Antibody variants against a molybdopterin synthase sulfur carrier subunit

The target is the molybdopterin synthase sulfur carrier subunit from Acidobacteriota.

Target sequence: MDRRGDRGSRQRRGAPCGNGTRVHVTVRLFARLREIAGAAELSRQLPDDATAGDAWNALAMEYPGLADYARSVSCAVNETYSRFTTRLHDGDEVAFLPPVSGG

Starting antibody Fv, numbered sequentially along each chain: VH: EVQLVQSGAEVKKPGESLKISCKGSGYDFSLLTIGWVRQMPGKGLEWMGYIFLIFSKTRYSEKFKVQVTISADKSISTAYLQWSSLKASDTAMYYCARSEYTSTISIYFDVWGQGTLVTVSS VL: DIVMTQTPLSLSVTPGQPASISCRSSQSLVDDEGDNLLHWYLQKPGQSPQLLIYEASNRFSGVPDRFSGSGSGTDFTLKISRVEAEDVGVYYCMQSLDQLITFGQGTKVEIK

Predicted complex (target, then binder):
């Protein structure tokens, strides 16, 4: 997902809903996932109701090789193991971890 | 073969320090969690804490939070449990155990070390 | 802190007969996805603990099918359909809700 320079999405105050608003997250990739994306760390903007799963899906569309891991990847939000349904907030860091030994 | 091999039995006196080790092999040590479990003589299992190795982040049972230090050296695939000043009540068997996170954030210990017997007496 | 209570604390079983162990938690062990974060271990005499059942009902790899787990919320059961001599030892339940861990006090199983 390419970043867009929409100033309106970054300047809002007290916005109540997820539509049209954005959160900025840092994505960290480890091991084989890092190799596939060609980067250990990425910055992304997502809808403000986005989950860790939404972040993964956006990356898997951007880097098709990641899709092969969709059923086996784990995640951590702010260095805590988390479910893919975990809601992300502005400034969050989400890490994606490949499976270990076929697990 | 996935293994956790712990350091040998220790006989110590009250007030002495101690650092025991747990070495992992057969898997990528730095990606998983190592927990420490105490078993006092004739008693049940007590979780002491664990280290989430990929971030070097520790979490402790409230009971043990100020009594022990959990650490690791990823370069030699080794986790540690350490006391600054042992008490006679620290006499116990100490196990390390591994947990792999899955898509469910469940922690369960699938591989255990052989245990390290620590005896603290005058 | 979540308190885990096992009953019975000890039982003697005639070989080939069933055994049943109860584990009760002071609060629900169901997580946000509906999974029960309750696990069962066996510690045979002189050995390290070994995993039997994870997430209430899933048998760990290599565990005989005579072992089964059931229950939900606060009440869980481990069943051994036909106890064998190699099944002697102390059985522990363990909860891992919110990535914190508590063991039950253990149930000693002996052959009569």
């Amino acid at each position: 997902m390419d970043r867009r320079g929409d100033r309106g999405s970054r300047q809002r105050r007290g916005a109540p809903c997820g539509n049209g608003t954005r959160v900025h997250v840092t994505v960290r990739l480890f091991a084989r996932l890092r190799e596939i994306a060609g980067a250990a760390e990425l910055s992304r903007q997502l809808p403000d109701d986005a989950t860790a799963g939404d972040a993964w899906n956006a990356l898997a569309m951007e880097y098709p090789g990641l899709a092969d891991y969709a059923r086996s990847v784990s995640c951590a939000v702010n260095e805590t193991y988390s479910r893919f349904t975990t809601r992300l907030h502005d400034g969050d860091e989400v890490a994606f971890l490949p499976p270990v030994s076929g697990g | 073969e996935v293994q956790l091999v712990q350091s040998g039995a220790e006989v110590k006196k009250p007030g002495e320090s101690l650092k025991i080790s747990c070495k992992g092999s057969g898997y990528d040590f730095s990606l998983l969690t190592i927990g420490w479990v105490r078993q006092m003589p004739g008693k049940g299992l007590e979780w002491m804490g664990y280290i989430f190795l990929i971030f070097s982040k520790t979490r402790y049972s409230e009971k043990f939070k100020v009594q022990v230090t959990i650490s690791a050296d990823k370069s030699i695939s080794t986790a540690y449990l350490q006391w600054s000043s042992l008490k006679a009540s620290d006499t116990a068997m100490y196990y390390c155990a591994r947990s792999e996170y899955t898509s469910t954030i469940s922690i369960y210990f699938d591989v255990w070390g052989q245990g390290t017997l620590v005896t603290v007496s005058s | 802190d979540i308190v885990m209570t096992q009953t019975p604390l000890s039982l003697s079983v005639t070989p080939g007969q069933p055994a049943s162990i109860s584990c009760r938690s002071s609060q629900s062990l169901v997580d946000d996805e509906g999974d029960n974060l309750l696990h069962w271990y066996l510690q045979k005499p002189g050995q390290s603990p070994q995993l039997l059942i994870y997430e209430a009902s899933n048998r760990f790899s290599g565990v005989p099918d005579r072992f089964s787990g059931s229950g939900s919320g606060t009440d869980f059961t481990l069943k051994i359909s036909r106890v064998e001599a190699e099944d002697v030892g102390v059985y522990y339940c363990m909860q891992s809700l919110d990535q914190l861990i508590t063991f039950g006090q253990g149930t000693k199983v002996e052959i009569k």

Every structure and outcome here is a computed prediction, not a laboratory measurement.

The first trial makes heavy Y101P/S103T in CDR-H3, where the tyrosine rests on target Y81 and the serine grazes target S74 and R83. The pair is predicted to strengthen binding greatly and becomes the incumbent, the design on which further substitutions are made. Proline keeps target Y81 and adds L97 and V100, while threonine settles against target S72. A stiffer loop with wider nonpolar contact may explain the gain, though neither substitution is tested alone.

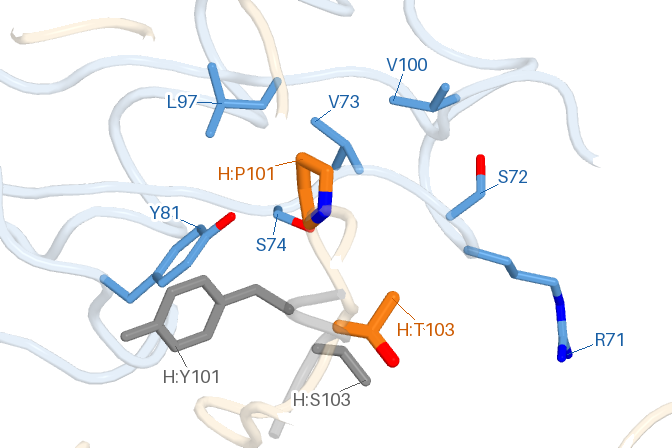
Heavy Y101P/S103T, with old side chains in gray, new ones in orange, and target residues including S72, Y81, L97 and V100 in blue. Dashes in these pictures mark polar contacts in a single prediction; the text goes by what most predictions agree on, which may be fewer bonds.

Heavy I54P/I105P replaces two isoleucines, one in CDR-H2 against target F30 and L97, the other in CDR-H3 against target Y81, S82 and R83. The variant is superior by the score and is carried forward. Both prolines keep those partners. Heavy T102 gains hydrogen bonds to target Y81, heavy F52 shifts from target Y81 to L97, and heavy F55 leaves target A76. The prolines may favor suitable loop shapes.

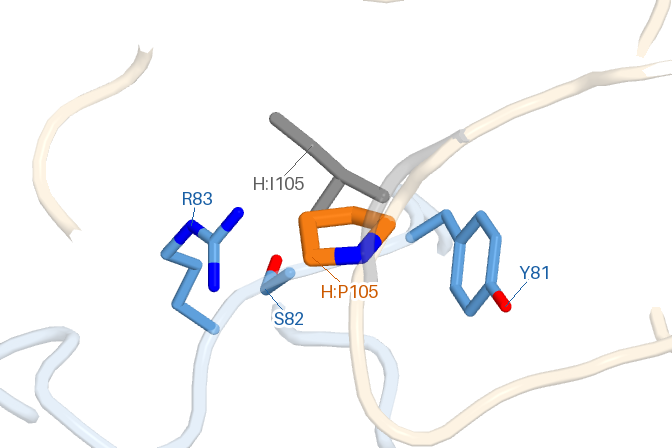
Heavy I105P beside target Y81, S82 and R83.

Light L37F alters a CDR-L1 leucine with no lasting target contact. It is expected to enhance affinity and joins the incumbent. The phenylalanine only brushes target R83, and heavy T102 and T104 each lose a hydrogen bond to target Y81, so the contacts do not explain the gain.

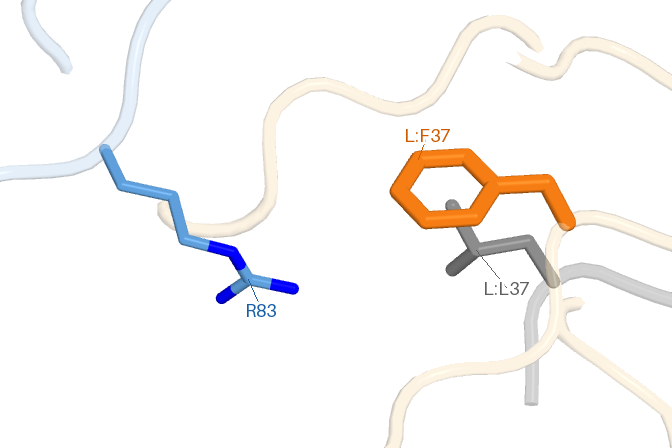
Light L37F with target R83.

In heavy L32H/light D31S, the CDR-H1 leucine lies against target V100 and the CDR-L1 aspartate forms a salt bridge with target R83. Binding is predicted to weaken sharply, and the incumbent stands. Histidine still meets target V100 and serine hydrogen-bonds to target R83, but CDR-H3 loses contacts with target L97 and V100. A more polar group on the valine or the lost charge could be responsible, even though light E33 picks up a salt bridge to the arginine.

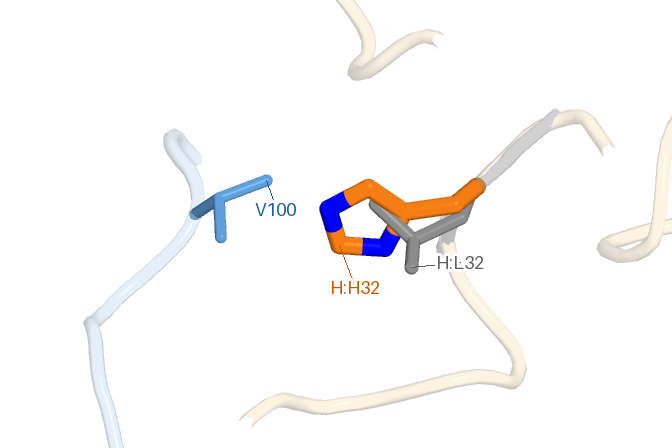
Heavy L32H next to target V100.

Heavy F52Q/E100Y changes a CDR-H2 phenylalanine touching target A76, E79 and L97, and a CDR-H3 glutamate touching target V100. Superior by the score, this variant becomes the incumbent. Glutamine lies against target Y81, and tyrosine spans target V100 and G103, although heavy P101 loses that valine. Heavy F55 gains target A76 and Y81, and heavy K57 hydrogen-bonds to the backbone of target E79. Tyrosine plausibly suits the nonpolar valine better than a carboxylate does, while glutamine may leave room for heavy F55.

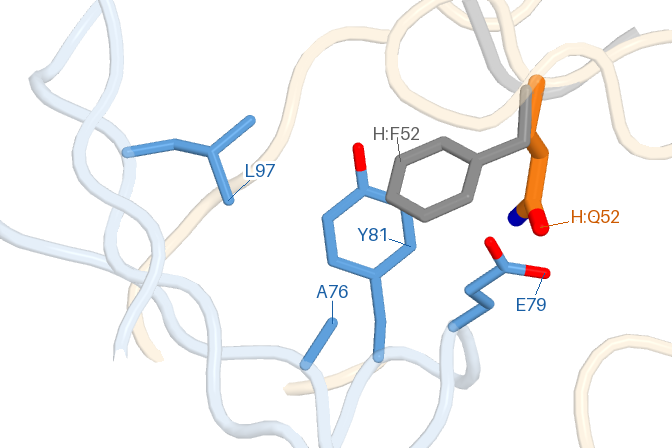
Heavy F52Q among target A76, E79, Y81 and L97.

The next trial is heavy P54Q/light Q99L. The proline sits on target F30 and L97, and the CDR-L3 glutamine hydrogen-bonds to the backbone of target Y81. A large reduction in affinity is expected, so the pair is dropped. Heavy Q54 keeps the proline's partners and hydrogen-bonds to target Y81, while light L99 touches target T80 but cannot make the former backbone bond. Heavy K57 also loses its bond to target E79. The new polar contacts apparently fail to repay these losses or the loss of proline's rigidity.

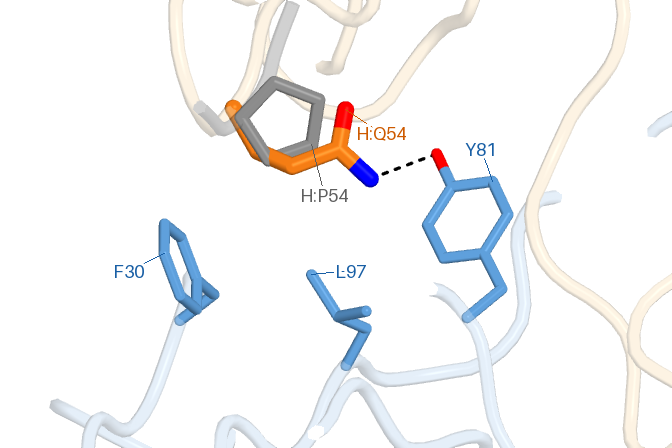
Heavy P54Q with target F30, Y81 and L97.

Heavy P54W/T103L replaces the same proline along with the threonine that contacts target S72. The result is far inferior by the score and is set aside. Tryptophan reaches target F30, Y81 and L97, but leucine only skims target R71 through S74. Heavy L31, Q52 and F55 each lose a contact, suggesting that the added bulk displaces neighbors.

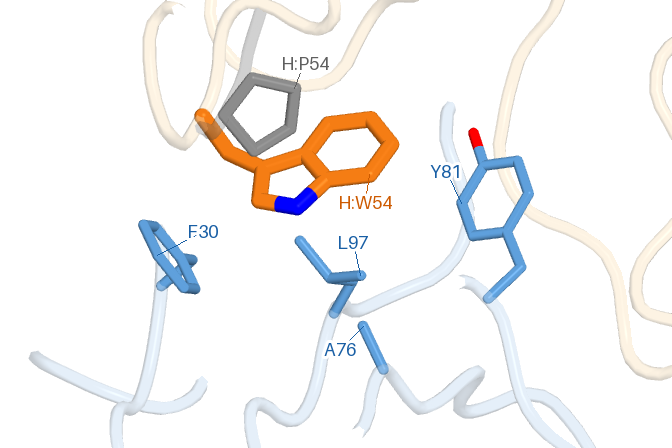
Heavy P54W amid target F30, A76, Y81 and L97.

Heavy D28V/P105E involves a CDR-H1 aspartate at the edge of target A31 and a proline resting on target Y81 and R83. The pair is predicted to weaken binding greatly and is not kept. Valine makes only glancing contact with target V100, and glutamate meets target S82 instead of the proline's partners. Contacts with target S72 and T85 also disappear, perhaps because CDR-H3 changes shape without its proline.

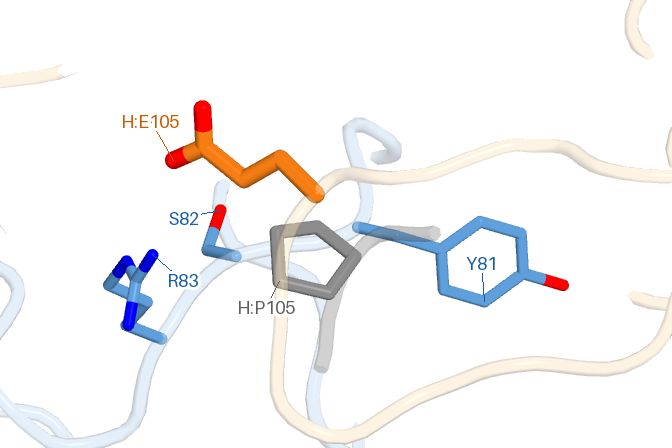
Heavy P105E alongside target Y81, S82 and R83.

Heavy F55L/Y100Q exchanges two aromatics: the CDR-H2 phenylalanine contacts target R28, F30, A76, E79, Y81 and A95, and the tyrosine target V100 and G103. The substitutions are expected to reduce affinity, leaving the incumbent in place. Leucine retains only target A76, E79 and Y81, and glutamine only target V100. The smaller side chains probably cover too little surface.

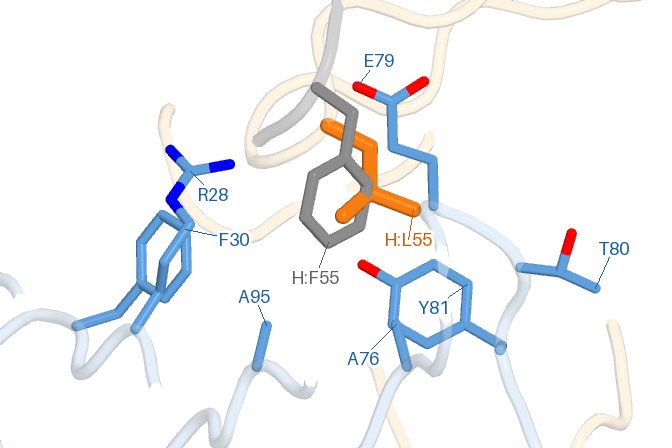
Heavy F55L with target R28, F30, A76, E79, Y81 and A95.

Heavy P54V/light D98G alters the proline on target F30 and L97 and a CDR-L3 aspartate with no consistent target partner. It is inferior by the score and is not adopted. Valine preserves both contacts and glycine adds none, but heavy F55 slips off target F30. Either substitution could loosen its loop, and their effects cannot be separated.

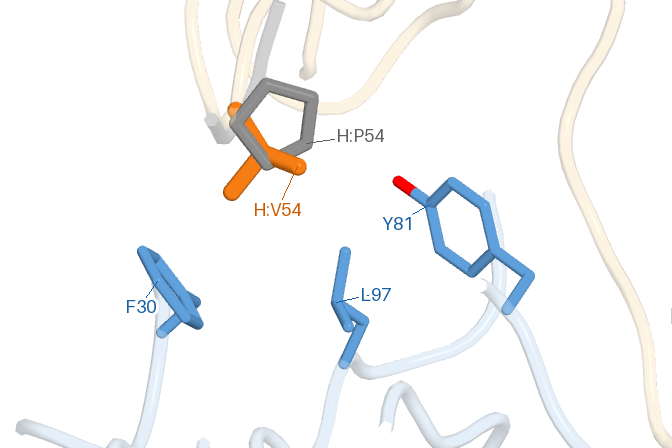
Heavy P54V near target F30, Y81 and L97.

Heavy Q52R changes only the glutamine lying against target Y81. Binding is predicted to weaken, so glutamine stays. Arginine keeps that contact and hydrogen-bonds to the backbone of target E79, while heavy K57 trades its own bond there for a salt bridge. Heavy P105 loses target Y81. The longer, charged side chain may disturb packing by more than its polar contacts are worth.

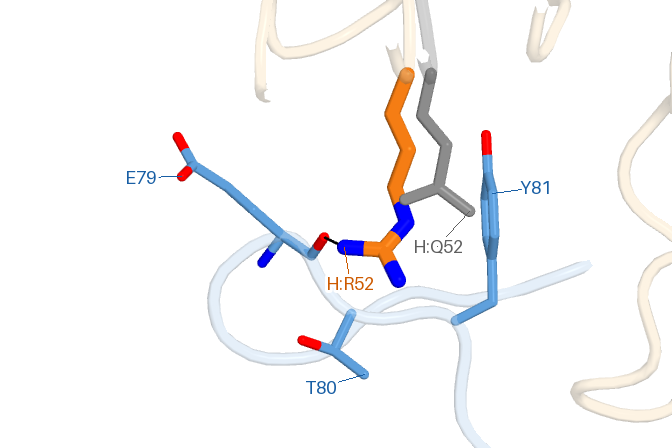
Heavy Q52R beside target E79, T80 and Y81.

In heavy P105G/light D31Y, the proline touches target Y81 and R83, and the aspartate pairs with that same arginine. Affinity is expected to be greatly reduced, and the incumbent remains. Glycine scarcely reaches target Y81 and S82, tyrosine finds no stable partner, and light Q99 loses its backbone bond to target Y81. Greater loop flexibility and the missing salt bridge are both plausible causes.

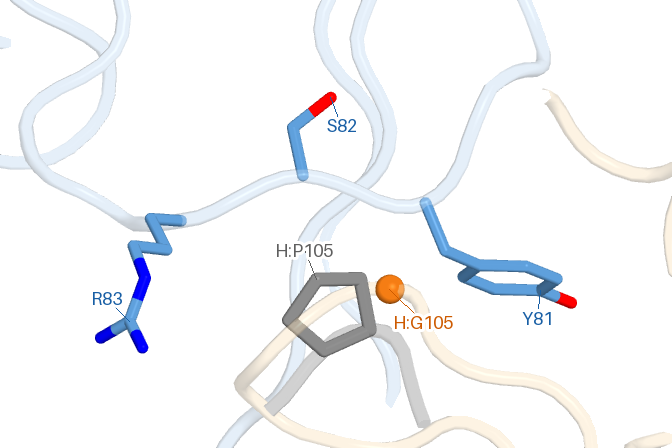
Heavy P105G with target Y81, S82 and R83.

Heavy F55K/light D35W replaces the phenylalanine on the patch around target F30 and A76, and a CDR-L1 aspartate salt-bridged to target R83. By the score the variant is far inferior, and it is discarded. No reliable bound arrangement emerges, so its contacts cannot be described. Placing a charge on a largely nonpolar patch and removing an arginine's acidic partner could each be costly.

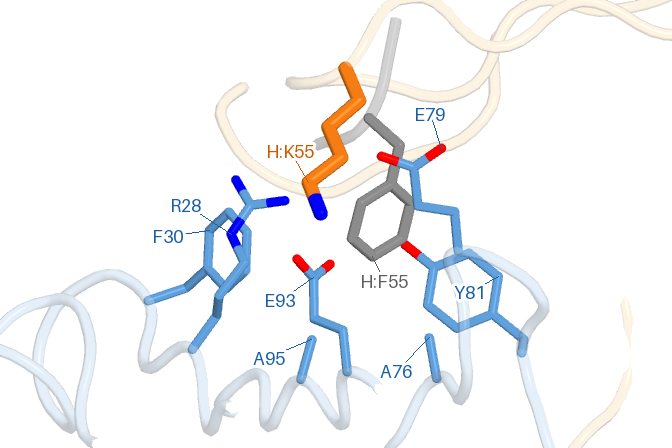
Heavy F55K, laid onto the incumbent's pose, with target R28, F30, A76, E79, Y81 and A95.

Heavy Y100D/light D35Y changes the tyrosine over target V100 and G103 together with the same aspartate on target R83. The pair is predicted to weaken binding and is not retained. Heavy D100 merely brushes target V100 and S101, while light Y35 lies against target R83 without a salt bridge. Lost packing and charge pairing seem to outweigh new hydrogen bonds from the CDR-H3 backbone to target S74.

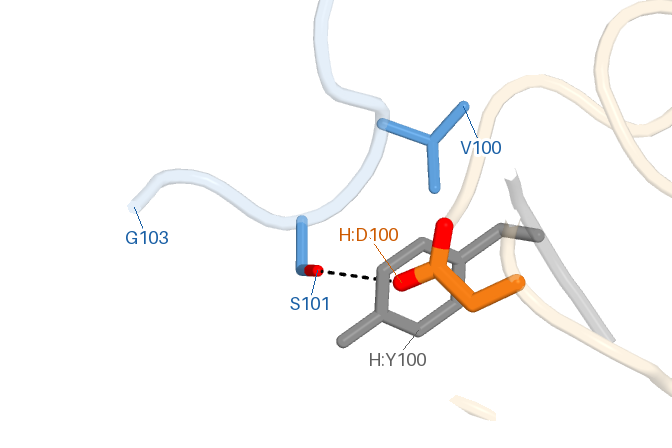
Heavy Y100D near target V100, S101 and G103.

Heavy F55Y adds a hydroxyl to the ring that contacts target R28, F30, A76, E79, Y81 and A95. It is expected to reduce affinity sharply, and phenylalanine is kept. Tyrosine hydrogen-bonds to target E93 but gives up target Y81 and A95. Accommodating the hydroxyl probably shifts the ring out of a close fit.

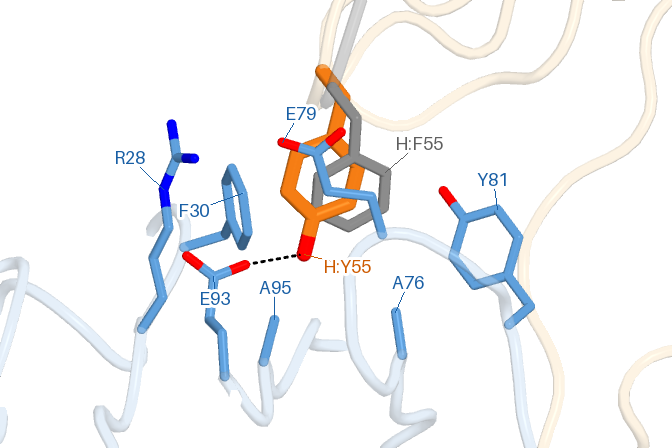
Heavy F55Y among target R28, F30, A76, E79, Y81, E93 and A95.

The best design overall is the incumbent from the fifth trial, carrying heavy F52Q/I54P/E100Y/Y101P/S103T/I105P and light L37F. It is far superior to the start by the score, and its interface is predicted with confidence.

Final sequence: VH: EVQLVQSGAEVKKPGESLKISCKGSGYDFSLLTIGWVRQMPGKGLEWMGYIQLPFSKTRYSEKFKVQVTISADKSISTAYLQWSSLKASDTAMYYCARSYPTTTPSIYFDVWGQGTLVTVSS VL: DIVMTQTPLSLSVTPGQPASISCRSSQSLVDDEGDNFLHWYLQKPGQSPQLLIYEASNRFSGVPDRFSGSGSGTDFTLKISRVEAEDVGVYYCMQSLDQLITFGQGTKVEIK

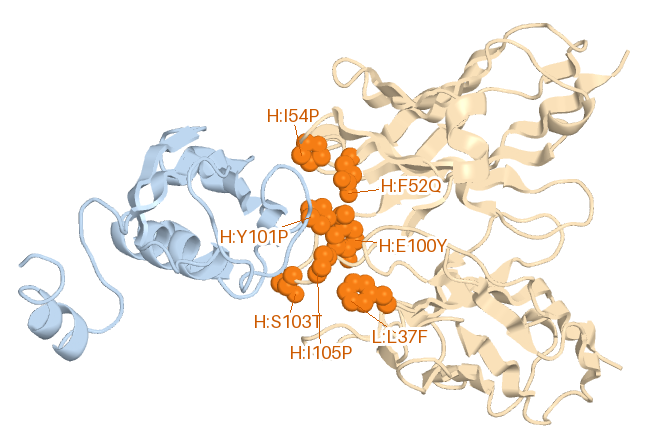
The whole final complex, with the target in pale blue, the binder in pale orange, and side chains that differ from the start as orange spheres.

The predictions favor a binder that covers the target's F30, Y81, L97 and V100 with closely fitting, mostly nonpolar side chains. Phenylalanine at heavy 55 has the clearest support, and glutamine is preferred to arginine at heavy 52. Prolines at heavy 54, 101 and 105, leucine at heavy 32, tyrosine at heavy 100 and threonine at heavy 103 are also favored, although that evidence comes from paired substitutions. Around target R83, the predictions favor aspartates at light 31 and 35, again on paired evidence, with phenylalanine nearby at light 37. Heavy K57 and light Q99 supply hydrogen bonds along target E79 to Y81.

The changes to avoid, by these predictions, are shrinking heavy 55 or making it polar, replacing the prolines at heavy 54 and 105, and removing the acidic partners of target R83. Against this target, an added hydrogen bond is not expected to help if it costs well-fitted packing.